Q: What surface of this bacterial nitroreductase domain-containing protein does the nanobody cover?

Target: MQQALQLIEQRVSVNRFDPDHTLSQQEIEQLARLATRAPTAFNLQNWRFIAVQSTTLKQQLFTLSYGQRKVMDAAVTFIICGQLPNAEHLSQRLEPFLETGLMPKTMANDWQENAQALYSHPETARDEAIRSATLGTATLMYAAEAMGWSSGPMIGFDHQAVSNLFSLGADEIPVLMLPVGRSADGNWPQKPRRPLSEVLDIL

Starting nanobody: QLQLVESGGGLVQAGGSLRLSCTASGSYDQMGWFRQGPGKEREFVASIYADDGSTYYVDSVKGRFTISRDNAKNTLYLQMNSLKSEDTAVYYCAAETWDDLVPFNHWGKGTRVTVSS

A: It covers a partly helical stretch from F62 to K70, plus loops at S13 to R16, P153 to G156, and around W188 and K191. All structures and binding outcomes here are computed, not measured.

Q: What do D29E, D100E and P103S do in the first trial?

A: Binder D29 hydrogen-bonds to target W188, D100 grazes target K70, and P103 rests on target Q68 and G156. Computed binding goes up, making this the parent, the design that further mutations build on. E29 bonds to target N15, S103 stays against Q68, and E100 reaches target S13, N15 and K70 and forms a salt bridge with K191. Glutamate's extra reach may help, though no mutation is isolated.

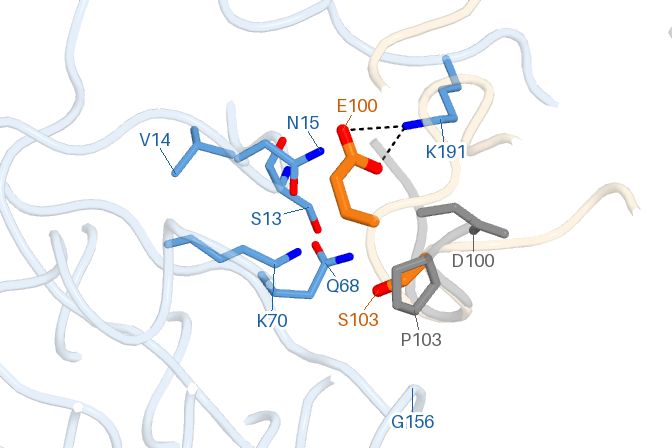
D100E and P103S near target N15, Q68 and K191, with old side chains gray, new ones orange and target residues blue. Only one of the repeated predictions is pictured each time, with dashes for its possible hydrogen bonds; the description keeps to bonds found in a majority of the models.

Q: What about W98F with S103P?

A: W98 lies against target W188 and bonds through its backbone to K191, while S103 touches target Q68. Computed binding goes down. No reliable pose emerges, so contacts cannot explain why.

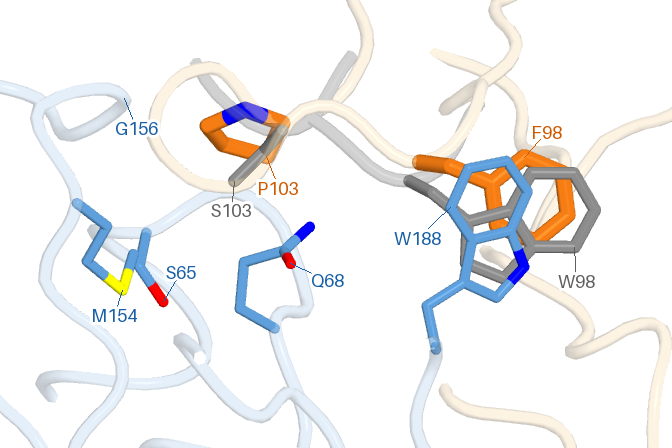
W98F and S103P near target Q68, G156 and W188.

Q: And Q30R with W98G?

A: Q30 hydrogen-bonds to target Q68, and W98 meets target W188 and K191. Computed binding goes up sharply, and this becomes the parent. R30 lies along Q68 and bonds to the target's Y66 backbone. G98 keeps the K191 bond, which needs no side chain, and binder E29, Y49 and Y56 gain hydrogen bonds. Arginine's long reach may contribute, as may the room glycine leaves.

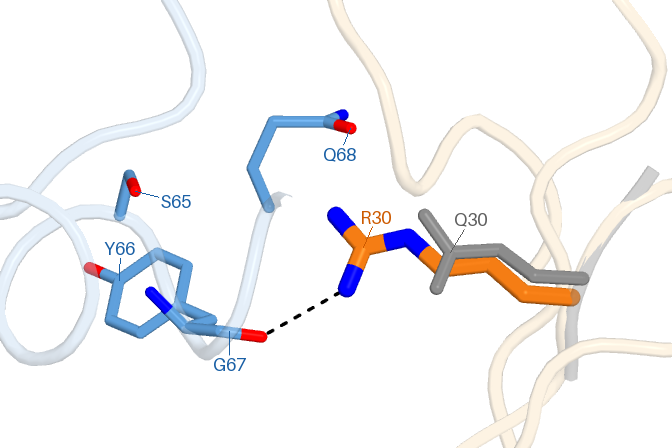
Q30R near target Y66 and Q68.

Q: How do A50S, G98W and D99Q fare?

A: A50 and D99 have no stable contacts, and G98 has its backbone bond to target K191. Computed binding is about unchanged, so the parent stays. S50 and Q99 remain unengaged. W98 regains target W188 as binder E29 loses it, possibly an even trade. This hints that R30 matters more than G98 in the preceding gain.

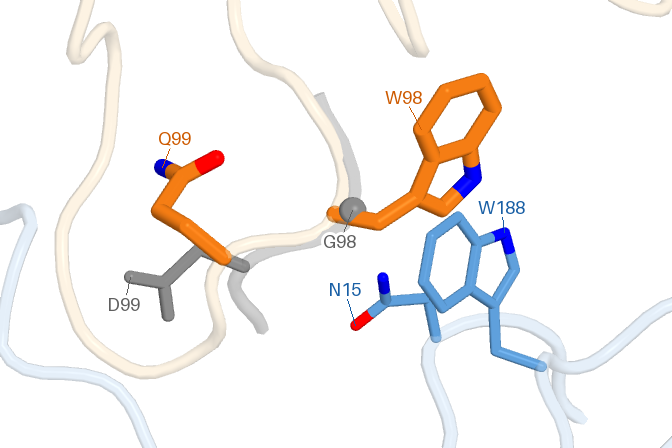
G98W and D99Q near target N15 and W188.

Q: What follows from Y49P, G98L and S103D?

A: Y49 hydrogen-bonds to target Q68 and the R69 backbone, G98 to target K191, and S103 to Q68. Computed binding goes down steeply. P49 loses hold of the target, although L98 meets target W188 and K191, and D103 bonds to Q68 and target G156. Losing tyrosine's ring and hydroxyl is a plausible cause, and proline may also distort the backbone.

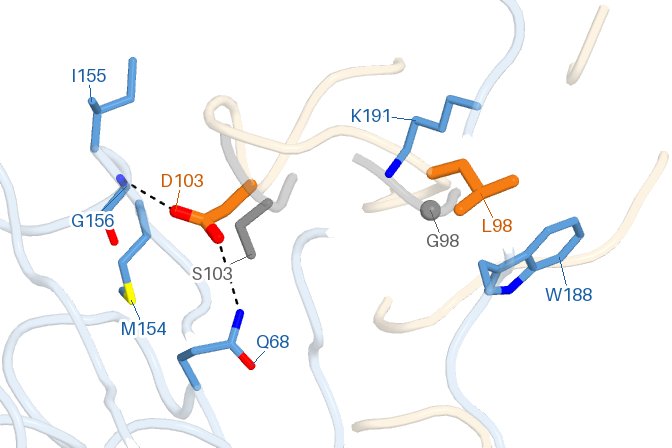
S103D and G98L near target Q68, G156, W188 and K191.

Q: What happens with D51T and L101V?

A: D51 forms salt bridges with target R16 and R69. L101 sits on target P153 and pairs its backbone with those of I155 and G156. Here computed binding goes down. T51 only brushes R69, and V101 holds I155 but loses P153 and G156. Either the missing charge or the shorter hydrophobic side chain could be responsible.

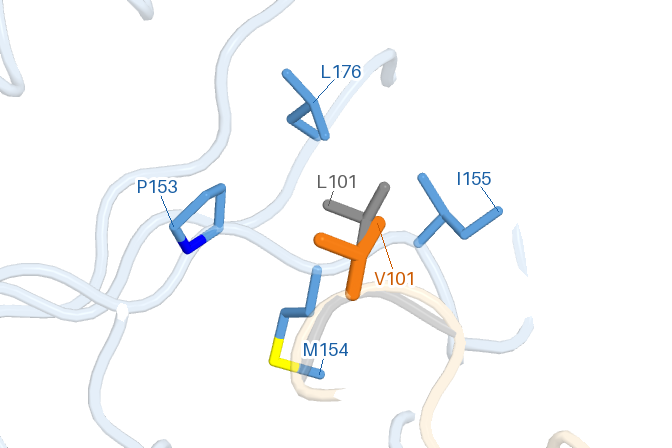
L101V near target P153 and I155.

Q: And M31A, A50S and S103A?

A: Only S103 has a lasting contact, a hydrogen bond to target Q68. The mutations send computed binding down. A103 touches target G156 instead, and binder R30 and Y49 also let go of Q68. The serine may support a polar network there, though M31A could act through the nanobody's fold.

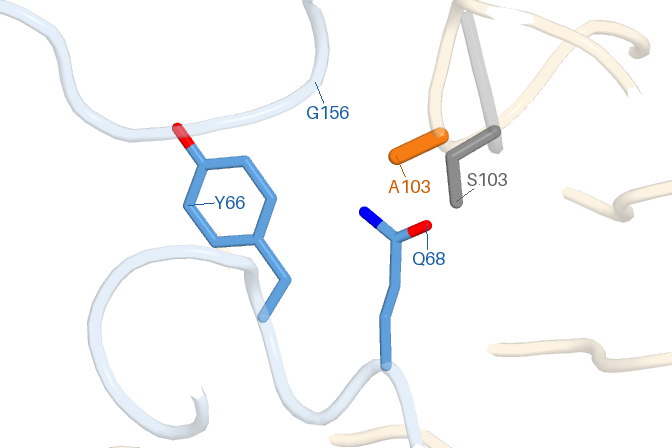
S103A near target Y66, Q68 and G156.

Q: What do R30Y and L101H give?

A: R30 engages target Y66 and Q68, and L101 the target's P153 to G156 loop. Computed binding goes far down. H101 preserves leucine's contacts, whereas Y30 scarcely reaches Y66 and Q68. That points toward the loss of arginine's hydrogen bond, without clearing histidine.

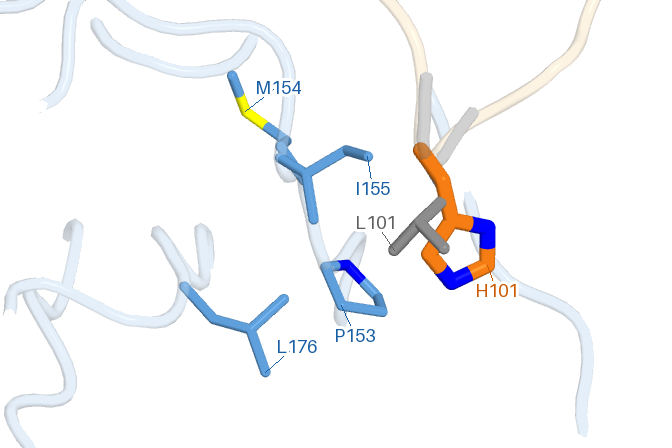
L101H near target P153 and I155.

Q: How about R30K, Y56R and T97A?

A: R30 bonds to the target's Y66 backbone, Y56 covers target F62, T63, Y66 and G67, and T97 skims target W188. Computed binding drops a long way. K30 makes only glancing contact, R56 loses Y66, and A97 holds nothing. Positive charge alone may be insufficient at 30, but the lost ring at 56 could share the blame.

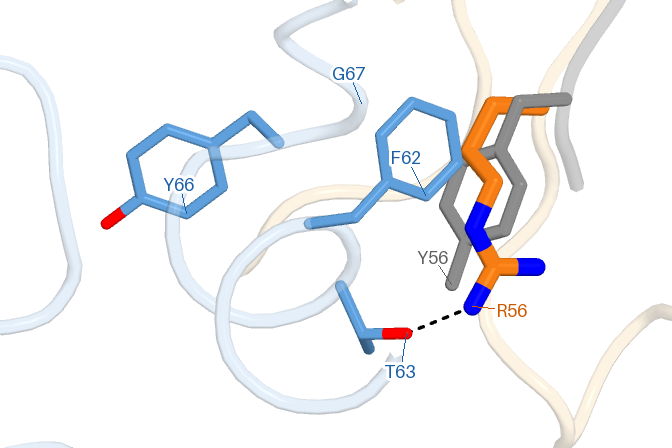
Y56R near target F62, T63, Y66 and G67.

Q: And Y56R paired with D52S?

A: Y56 covers that same patch, hydrogen-bonding to target T63, and D52 forms a salt bridge with target R69. Computed binding goes down. S52 hardly meets R69, and R56 retains only target F62 and G67. Both the lost charge pair and the reduced packing probably count.

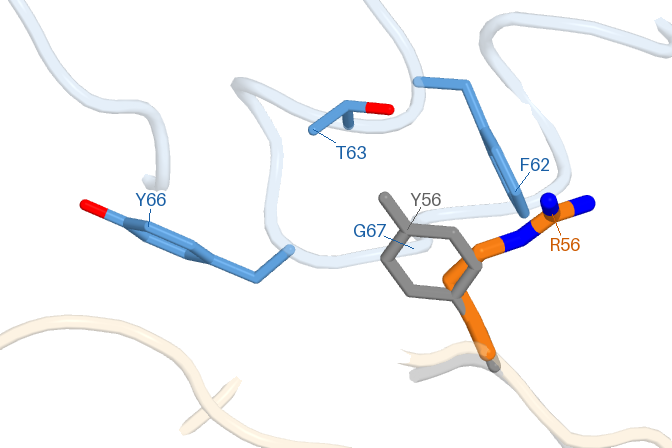
Y56R beside target F62, T63, Y66 and G67.

Q: What comes of E96T and E100T?

A: E96 hydrogen-bonds to target N15, and E100 contacts target S13, N15, K70 and K191. With the threonines, computed binding goes down. T96 has no steady partner, and T100 just grazes K70 and target P153. Threonine seems too short here, and it cannot form the salt bridge to K191.

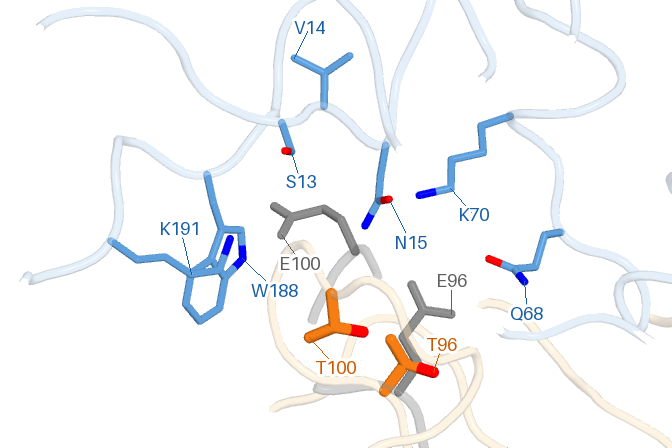
E100T and E96T near target S13, N15, K70 and K191.

Q: What about Y56Q and G98V?

A: Y56 spans the patch around target F62, and G98 bonds to target K191. This pair takes computed binding down. Q56 touches only target G67. V98 leans on target W188 and K191, while binder E100 loses its salt bridge. The cost may come from the missing ring, a shifted binder loop, or both.

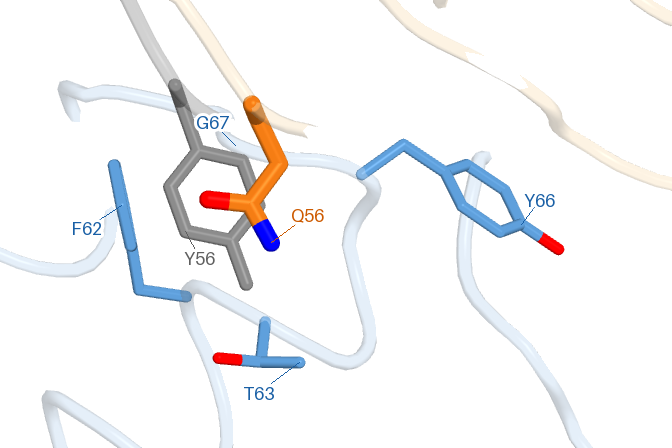
Y56Q near target F62, T63, Y66 and G67.

Q: How do D51Y and V102N turn out?

A: D51 pairs with target R16 and R69, and V102 lightly touches target I155 and G156. Computed binding goes down. Y51 rests on R16 and hydrogen-bonds to R69, and N102 lies against I155. Neutral contacts appear to be a poor substitute for an acid between two arginines.

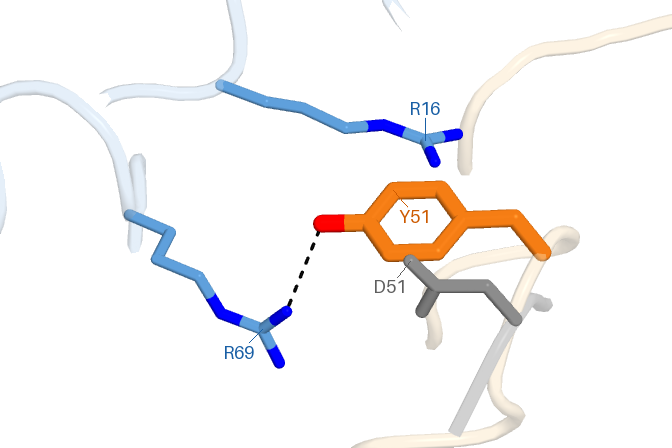
D51Y near target R16 and R69.

Q: And Y49L, E96D and T97S?

A: Y49 bonds to target Q68 and R69, E96 bonds to target N15, and T97 brushes target W188. Computed binding falls sharply. The pose is too uncertain to show new contacts, so blaming the lost hydroxyl at 49 or the shorter acid at 96 is conjecture.

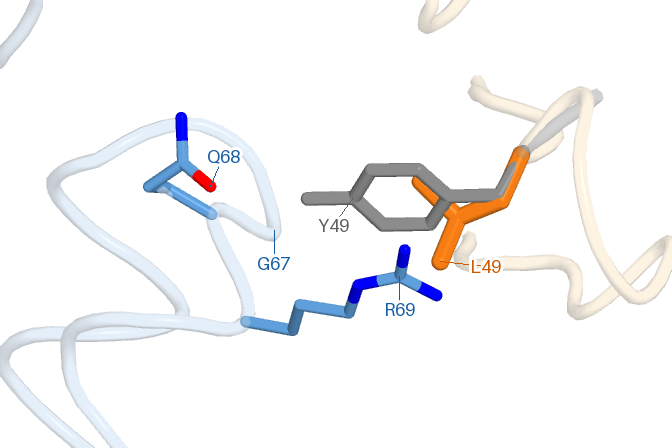
Y49L, laid onto the parent's pose, near target G67, Q68 and R69.

Q: What do T97D and G98P do?

A: T97 has slight contact with target W188, and G98 bonds to target K191. Computed binding stays roughly level, and the parent is kept. D97 finds no regular partner. P98 keeps the backbone bond and meets W188, while binder E29 trades W188 for a salt bridge with target R16. Gains and losses may cancel.

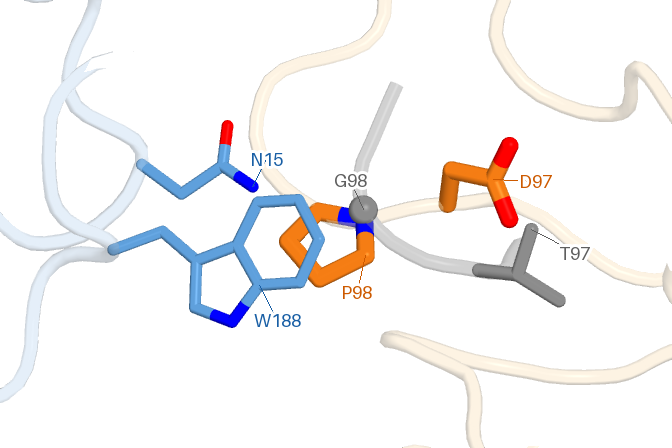
G98P and T97D near target N15 and W188.

Q: Which design is best overall?

A: The one from the third trial, carrying D29E, Q30R, W98G, D100E and P103S. Its computed binding is far above the starting nanobody's, and its interface is predicted with moderate confidence.

Its sequence: QLQLVESGGGLVQAGGSLRLSCTASGSYERMGWFRQGPGKEREFVASIYADDGSTYYVDSVKGRFTISRDNAKNTLYLQMNSLKSEDTAVYYCAAETGDELVSFNHWGKGTRVTVSS

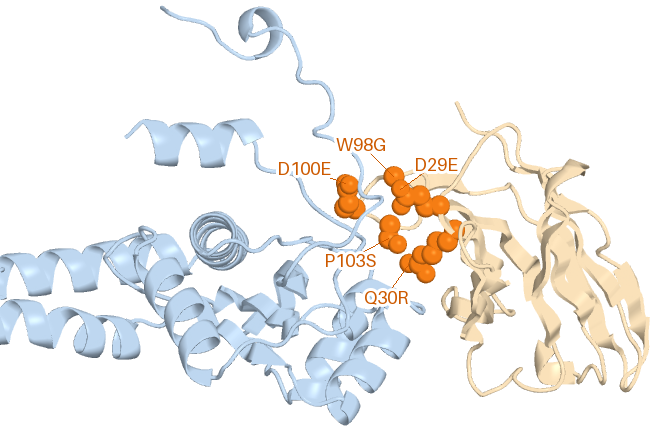
The whole final complex, with the target pale blue, the binder pale orange and side chains that differ from the start as orange spheres.

Q: What does this target want from a binder?

A: The mutations come in groups, so individual roles are inferred. The predictions favor acids at binder 51 and 52 facing the target's R16 and R69 pair, and glutamates at 29, 96 and 100 around target N15, with E100 also reaching target K191. They favor arginine at 30, tyrosine at 49 and serine at 103 around target Q68. Aromatic binder residues F34, F44 and Y56 cover target Y66, and binder L101 pairs its backbone with target I155 and G156.

Binder position 98 appears to accept glycine, tryptophan or proline. The changes to avoid, by these predictions, are neutralizing the contacting acids, removing the tyrosines at 49 and 56, and replacing R30, even with lysine.